# Editing a minibinder against a DUF5069 protein

A tryptophan sits among helices at the binding site of our target, a bacterial DUF5069 domain-containing protein. Around it lie hydrophobic side chains, charged residues and several loops. The binder is a helical miniprotein of 70 residues. However plausible they look, all structures and binding effects here are only computed predictions.

Target sequence: MDLTQSFPRSPKNKLSGLVMVPRMLDKARAYNANTLGEYIFPCPLDKIILEYMETDDEKIIRLVQKLGDKEIGLWIDKQCSNRSQIEKDRINNKILERKPDTQESLDYFTKIRDQIDPTHTDIVTWVDLLDLDENRIPPKTQQ

Starting binder: MSRVEVARALLYIAENYDHSPSMRRRAAEIVLEENGFEGDPRLRRIAAAAFRDIRRGRRLYRELVREAES

At the start, the binder's second helix runs across the target's Y108, K111, I112 and D133, and the loop before it reaches the tryptophan, W126. Each trial edits the parent sequence, meaning the best binder so far. Edits carry forward only when they improve on it.

## Trial 1: Y17→W

What happens to affinity when Y17→W is introduced into the binder's loop? Predicted affinity rises. The tyrosine rests against the target's W126, while tryptophan also reaches Y108 and I112. Its larger ring probably covers more of this hydrophobic patch. W17 joins the parent sequence.

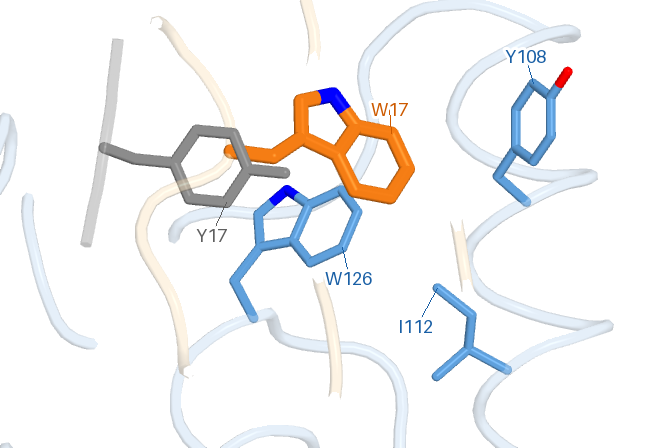
Y17→W near target Y108, I112 and W126, with the old binder overlaid on the new pose, the old side chain gray, the new one orange and target residues blue. In every panel, a dashed line is a polar contact in that particular model; the discussion ignores those that don't recur across predictions.

## Trial 2: P21→Y, R26→Y and F51→M

Are P21→Y and R26→Y in the second helix, with F51→M in the third, likely to harm binding? Yes, the predicted harm is severe. In the parent sequence, P21 meets the target's E38 and Y39, R26 lies against I112 and I116 and hydrogen-bonds to Q115, and F51 grazes E38. The variant cannot be placed reliably on the target, so neither new contacts nor individual blame can be assigned.

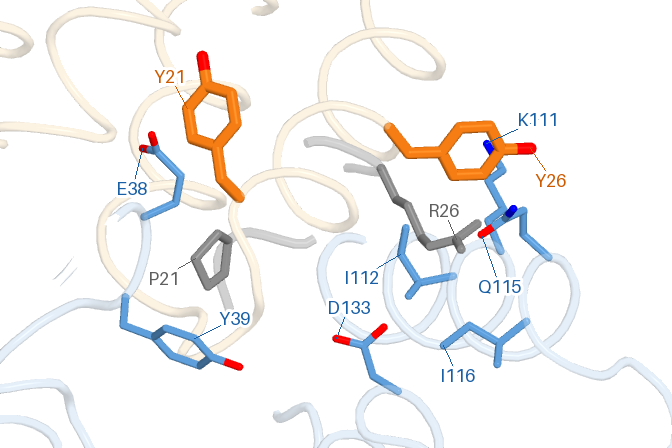
R26→Y and P21→Y, with target E38, Y39, I112, Q115 and I116.

## Trial 3: E15→D, D18→N and I30→V

Do E15→D, D18→N and I30→V together weaken binding? Yes, they are predicted to. In the first helix, the shorter D15 gives up a faint contact with the target's P44. In the loop, N18 keeps P44 but loses C43. In the second helix, V30 still meets Y108 and K111, but the binder's R26 loses its hydrogen bond to Q115. Small losses may be adding up.

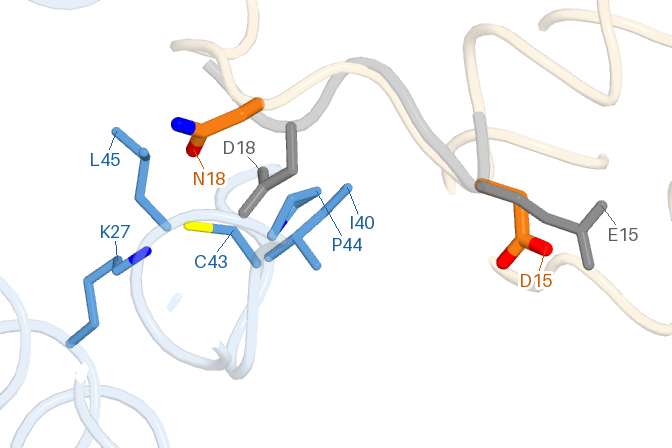
D18→N and E15→D, with target I40, C43, P44 and L45.

## Trial 4: D18→A

Is D18→A a gain, a loss or neutral for binding? It is a predicted loss. Aspartate lies against the target's C43 and P44, whereas alanine meets W126. The binder's M23 also trades W126 for I112. Here the rearrangement apparently fails to repay the contacts given up.

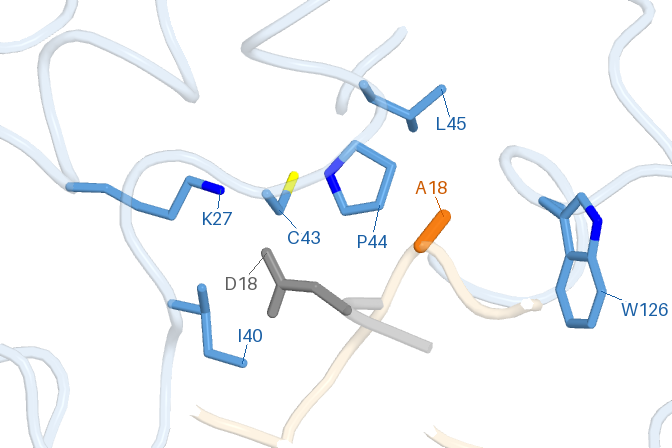
D18→A, with target C43, P44 and W126.

## Trial 5: I13→F, W17→M and D18→A

How does affinity respond to I13→F, W17→M and D18→A together? Predicted affinity rises sharply, and the binder shifts on the target.

I13, in the first helix, has no lasting contact, but F13 reaches the target's Y108 and W126. M17 keeps only W126 from the tryptophan's former partners, and A18 leaves C43 and P44 for W126 and L130. Elsewhere in the binder, Y12 gains hydrogen bonds to the side chain and backbone of the target's D101, M1 meets Y108, and H19 leaves W126.

F13 may take over the aromatic role while a slimmer loop settles around W126. No edit can take the credit alone, and D18→A, unfavorable by itself, shows how much context can matter. All three enter the parent sequence.

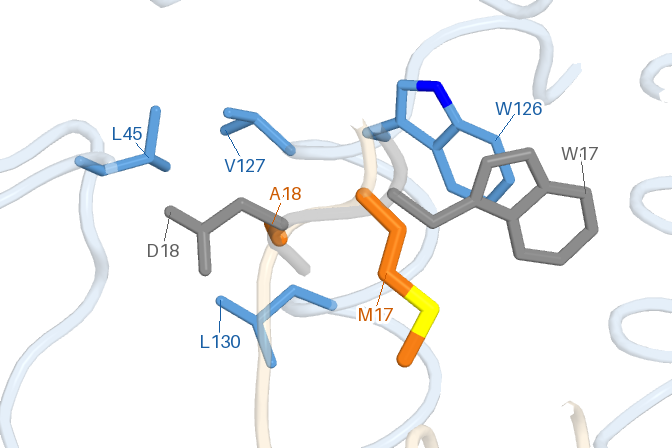
D18→A and W17→M near target W126 and L130, with the old binder overlaid on the new pose.

## Trial 6: A14→K

Is A14→K, in the first helix, likely to be harmful? Yes, it is expected to weaken binding. Alanine brushes the target's P44, and lysine only brushes I40. The binder shifts, and although its Y12 picks up the target's E104, it loses its hydrogen bonds to D101. The long, charged side chain may fit poorly in the earlier pose.

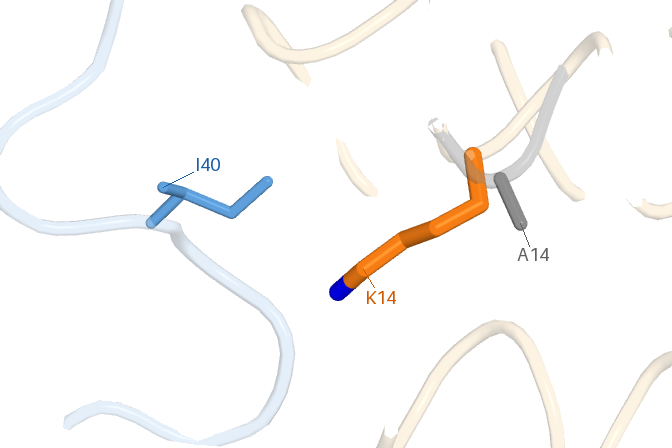
A14→K near target I40, with the old binder overlaid on the new pose.

## Trial 7: Y12→E, M17→Y and M23→I

Do Y12→E, M17→Y and M23→I weaken binding? Yes, greatly, in the prediction. Y12 hydrogen-bonds to the target's D101 and S105, but E12 holds neither, perhaps because it is shorter and shares the charge of D101. Y17 keeps W126 and hydrogen-bonds to S105. In the second helix, I23 adds I112 to the methionine's contacts with L129, L130 and D133. These additions apparently cannot offset the losses, which include the binder's F13 leaving W126.

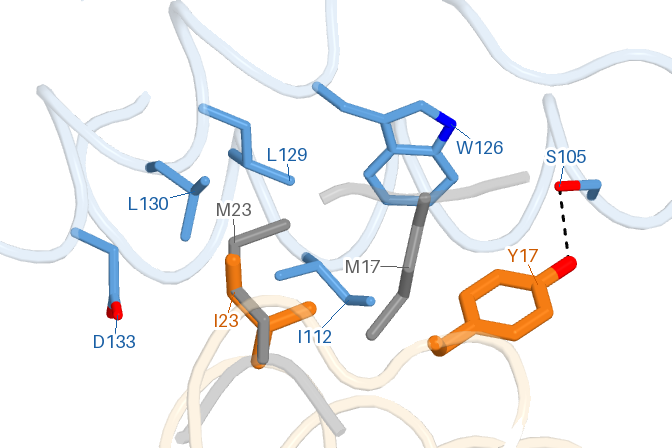
M23→I and M17→Y, with target S105, I112, W126, L129, L130 and D133.

## Trial 8: I30→M

Would you call I30→M a gain, a loss or neutral? Roughly neutral is the prediction. Both side chains lie against the target's Y108, K111, I112 and Q115, so one hydrophobic residue seems to stand in for the other. The parent sequence keeps I30.

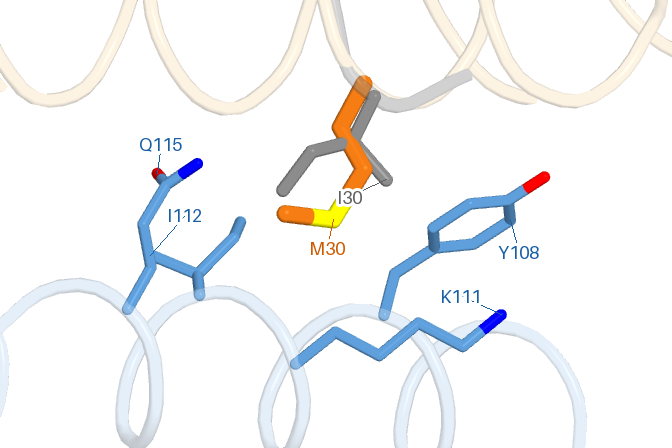
I30→M, with target Y108, K111, I112 and Q115.

## Trial 9: M17→Q

What happens to affinity with M17→Q? Computed affinity falls steeply. Methionine rests against the target's W126, while glutamine only skims it and P44. Backbone hydrogen bonds also go, from the binder's N16 to the target's W126 and from Y12 to D101. Glutamine is similar in length, but its polar amide probably suits the tryptophan less well.

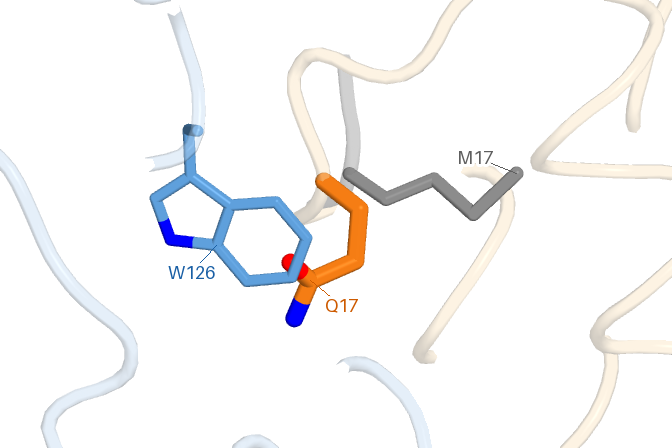
M17→Q near target W126, with the old binder overlaid on the new pose.

## Trial 10: M17→Y

Is M17→Y by itself likely to harm binding? Yes, it is predicted to be very harmful. Tyrosine keeps the target's W126 and adds I112, but the binder's Y12 loses its hydrogen bonds to D101 and M1 leaves Y108. With F13 now present, a rigid ring at position 17 may crowd the patch and pull the first helix out of place.

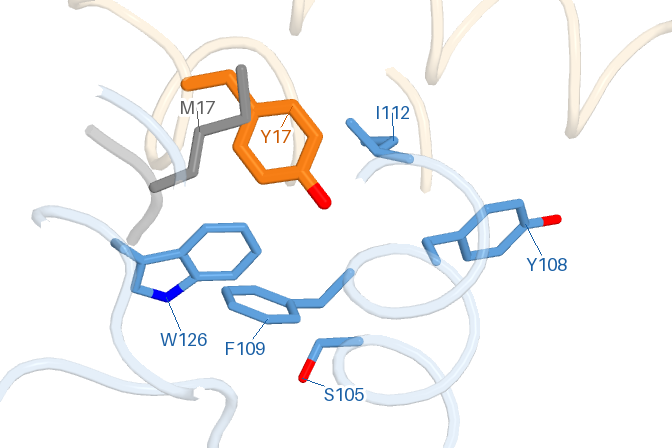
M17→Y, with target Y108, I112 and W126.

## Trial 11: M17→F, H19→E and E34→Y

Do M17→F, H19→E and E34→Y weaken binding? Yes, modelled binding is far weaker. F17 adds the target's L129 to W126. In the loop, H19 touches P44 and hydrogen-bonds through its backbone to the target's R23, whereas E19 forms salt bridges with the target's R23 and K27 and a backbone bond with I40.

Against that, Y34 in the second helix touches K111 without the glutamate's salt bridge, and the binder's Y12 again loses its bonds to D101. The edits cannot be separated, but new salt bridges do not guarantee a better prediction.

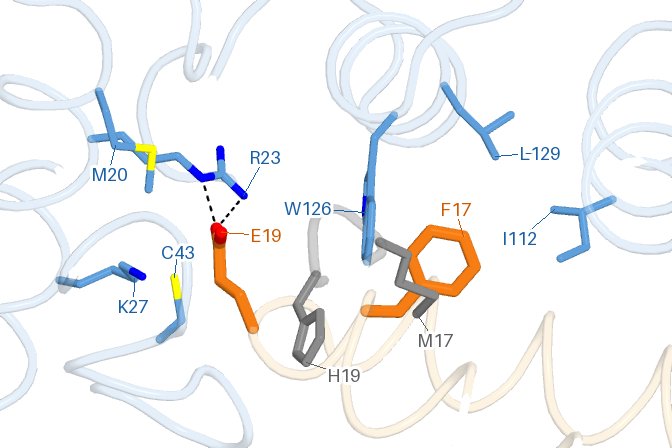
H19→E and M17→F, with target R23, K27, C43, W126 and L129.

## Trial 12: F13→Y, H19→F and M23→L

Do F13→Y, H19→F and M23→L amount to a gain, a loss or no change? They give a large predicted loss in binding. Y13 keeps the target's Y108 but exchanges W126 for I112. F19 leaves P44 for L45, W126 and L130, while L23 loses L130 and gains a backbone hydrogen bond to D133. The binder's A18 loses both W126 and L130, so F19 may be displacing it, though no edit is tested alone.

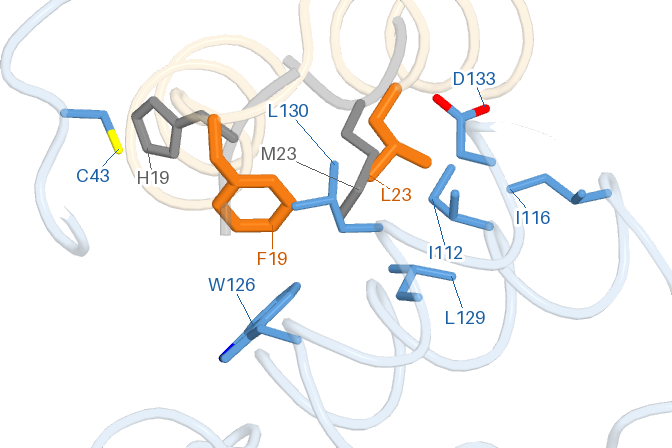
H19→F and M23→L, with target W126, L129, L130 and D133.

## Trial 13: Y12→T

What does Y12→T do to affinity? Predicted affinity drops sharply. Tyrosine hydrogen-bonds to the target's D101 and S105, while threonine makes no consistent contact. It has a hydroxyl too, but probably lacks the reach that the ring provides. The binder's R26 also loses a salt bridge to D133.

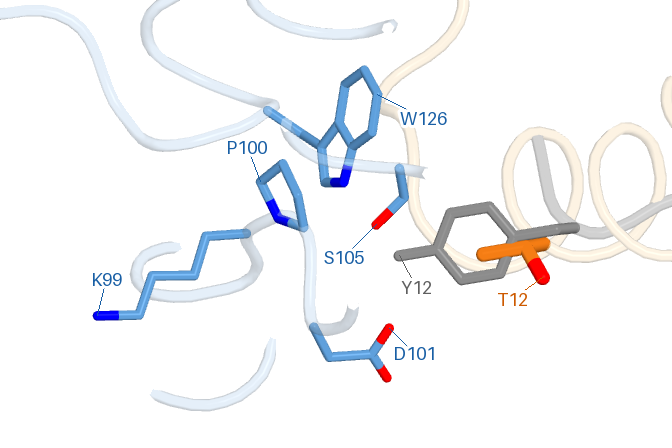
Y12→T, with target P100, D101 and S105.

## Trial 14: A14→G

Is A14→G likely to be harmful? Yes, weaker binding is predicted. Both residues only graze the target's P44, so the contacts do not explain it. Glycine tends to destabilize helices, and alanine may offer helix support without the bulk of lysine.

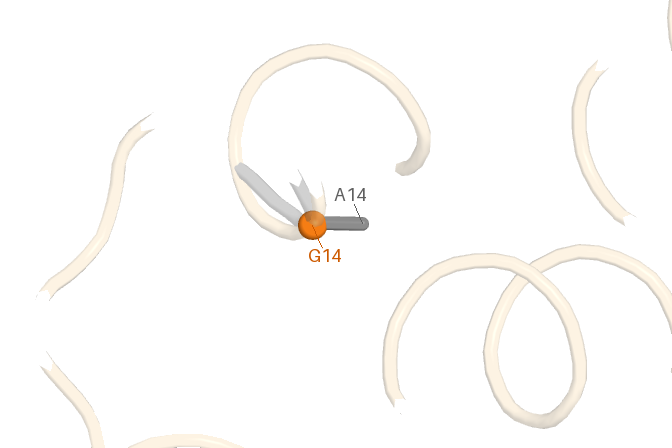
A14→G, with no target residue near enough to draw.

## Trial 15: M17→T

Does M17→T weaken binding? Yes, by a wide margin in the prediction. Threonine still touches the target's W126, but the binder's N16 loses its backbone bond to W126, A18 leaves L130, and Y12 loses its bond to the D101 backbone. Taken with glutamine and tyrosine, this suggests that the position needs methionine's combination of length, flexibility and hydrophobicity.

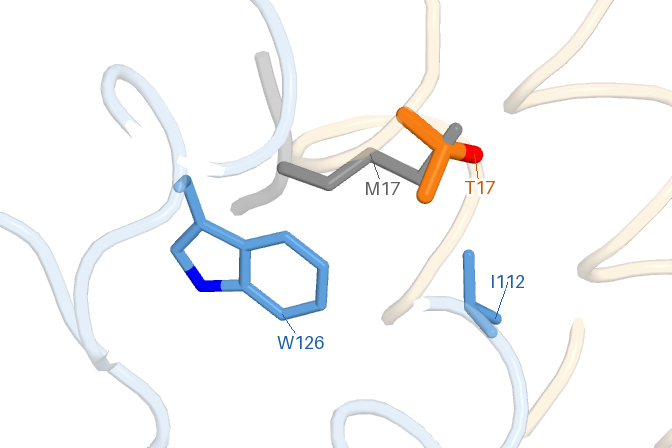
M17→T, with target I112 and W126.

## Trial 16: V31→M

Is V31→M, in the second helix, a gain, a loss or neutral? It is predicted to be about neutral for binding. Either side chain rests on the target's Y108, so the extra length seems to add little, although the binder's F13 picks up S105. The parent sequence keeps V31.

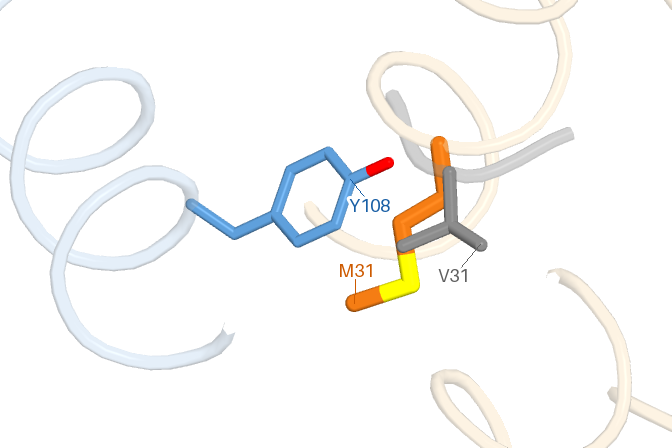
V31→M, with target Y108.

## Trial 17: A27→F

What happens to affinity when A27→F is introduced into the second helix? Modelled affinity rises. Alanine scarcely reaches the target's I112, whereas phenylalanine contacts Y108, F109, I112, W126 and L129. The ring probably fills a hydrophobic hollow that alanine leaves empty, outweighing the contacts that the binder's R26 and I30 lose with Q115. F27 joins the parent sequence.

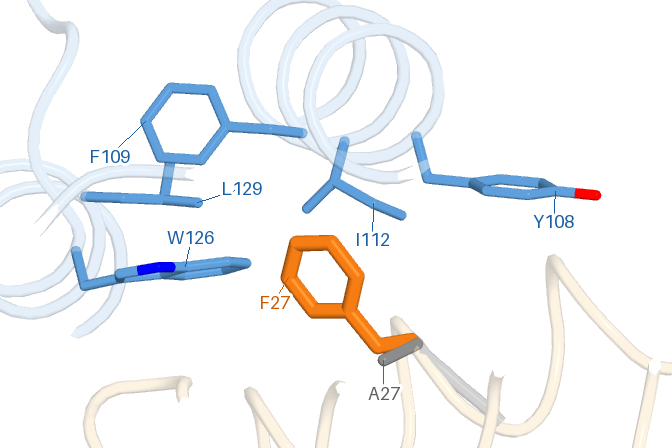
A27→F, with target Y108, F109, I112, W126 and L129.

## Trial 18: Y12→D

Is Y12→D likely to harm binding? Yes, the expected harm is large. Aspartate keeps none of the tyrosine's hydrogen bonds to the target's D101 and S105, and the binder's F13 loses S105 and Y108. Repulsion from D101 may contribute, but uncharged threonine also fares badly, so lost reach is the likelier shared cause.

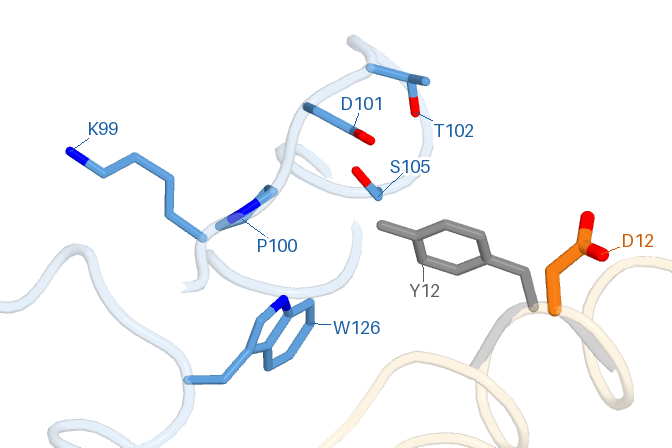
Y12→D, with target D101, T102, S105 and W126.

## Trial 19: I30→T

Does I30→T weaken binding? No, predicted binding looks about the same. Threonine keeps the target's Y108 but gives up K111 and I112. Since methionine is also tolerated, this position seems to contribute little that depends on one particular side chain. The parent sequence keeps I30.

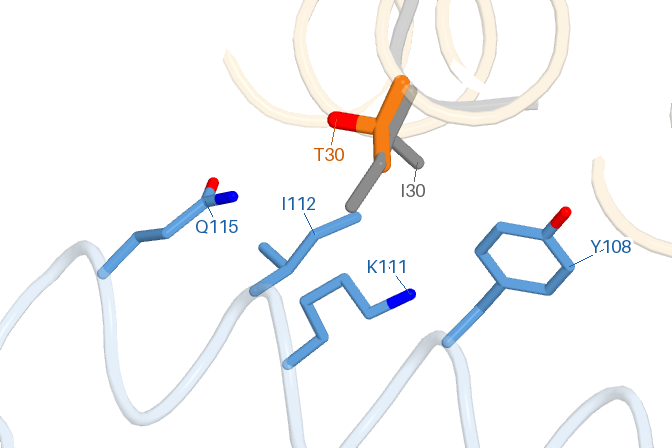
I30→T, with target Y108, K111 and I112.

## The resulting binder

The best design comes from trial 17 and differs from the start by I13→F, Y17→M, D18→A and A27→F. It is predicted to bind far better than the starting binder, with a confidently modelled interface.

Final binder: MSRVEVARALLYFAENMAHSPSMRRRFAEIVLEENGFEGDPRLRRIAAAAFRDIRRGRRLYRELVREAES

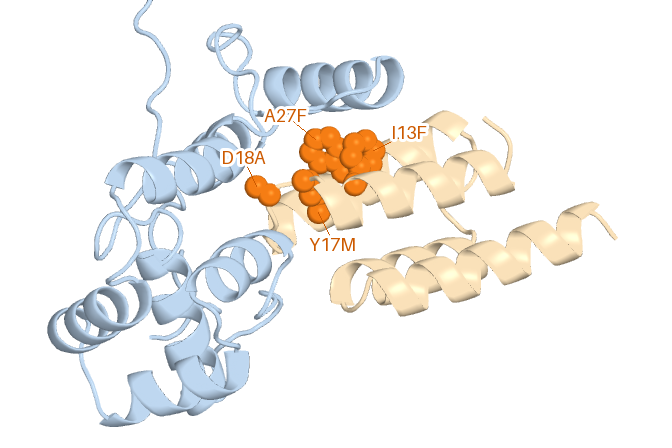
The whole final complex, with the target pale blue, the binder pale orange and the side chains that differ from the start as orange spheres.

## What this target wants

The predictions favor hydrophobic coverage of the target's W126 and Y108. The binder supplies it with phenylalanines at 13 and 27, the latter also reaching F109, I112 and L129. Alongside F13, they favor a flexible methionine at 17 and a small alanine at 18, a set that is introduced together.

They also favor tyrosine at binder position 12, long enough to hydrogen-bond to the target's D101 and S105, and alanine at 14. The binder's M23 lies against L129 and L130, while R26 and E34 form salt bridges with the target's D133 and K111, though none of these is edited alone. Positions 30 and 31 tolerate the single edits tried.

The predictions argue against short or acidic residues at 12, lysine or glycine at 14, and polar or aromatic replacements for M17 once F13 is in place. They also warn against adding a local contact at the cost of the hydrogen bonds between the binder's Y12 and the target's D101.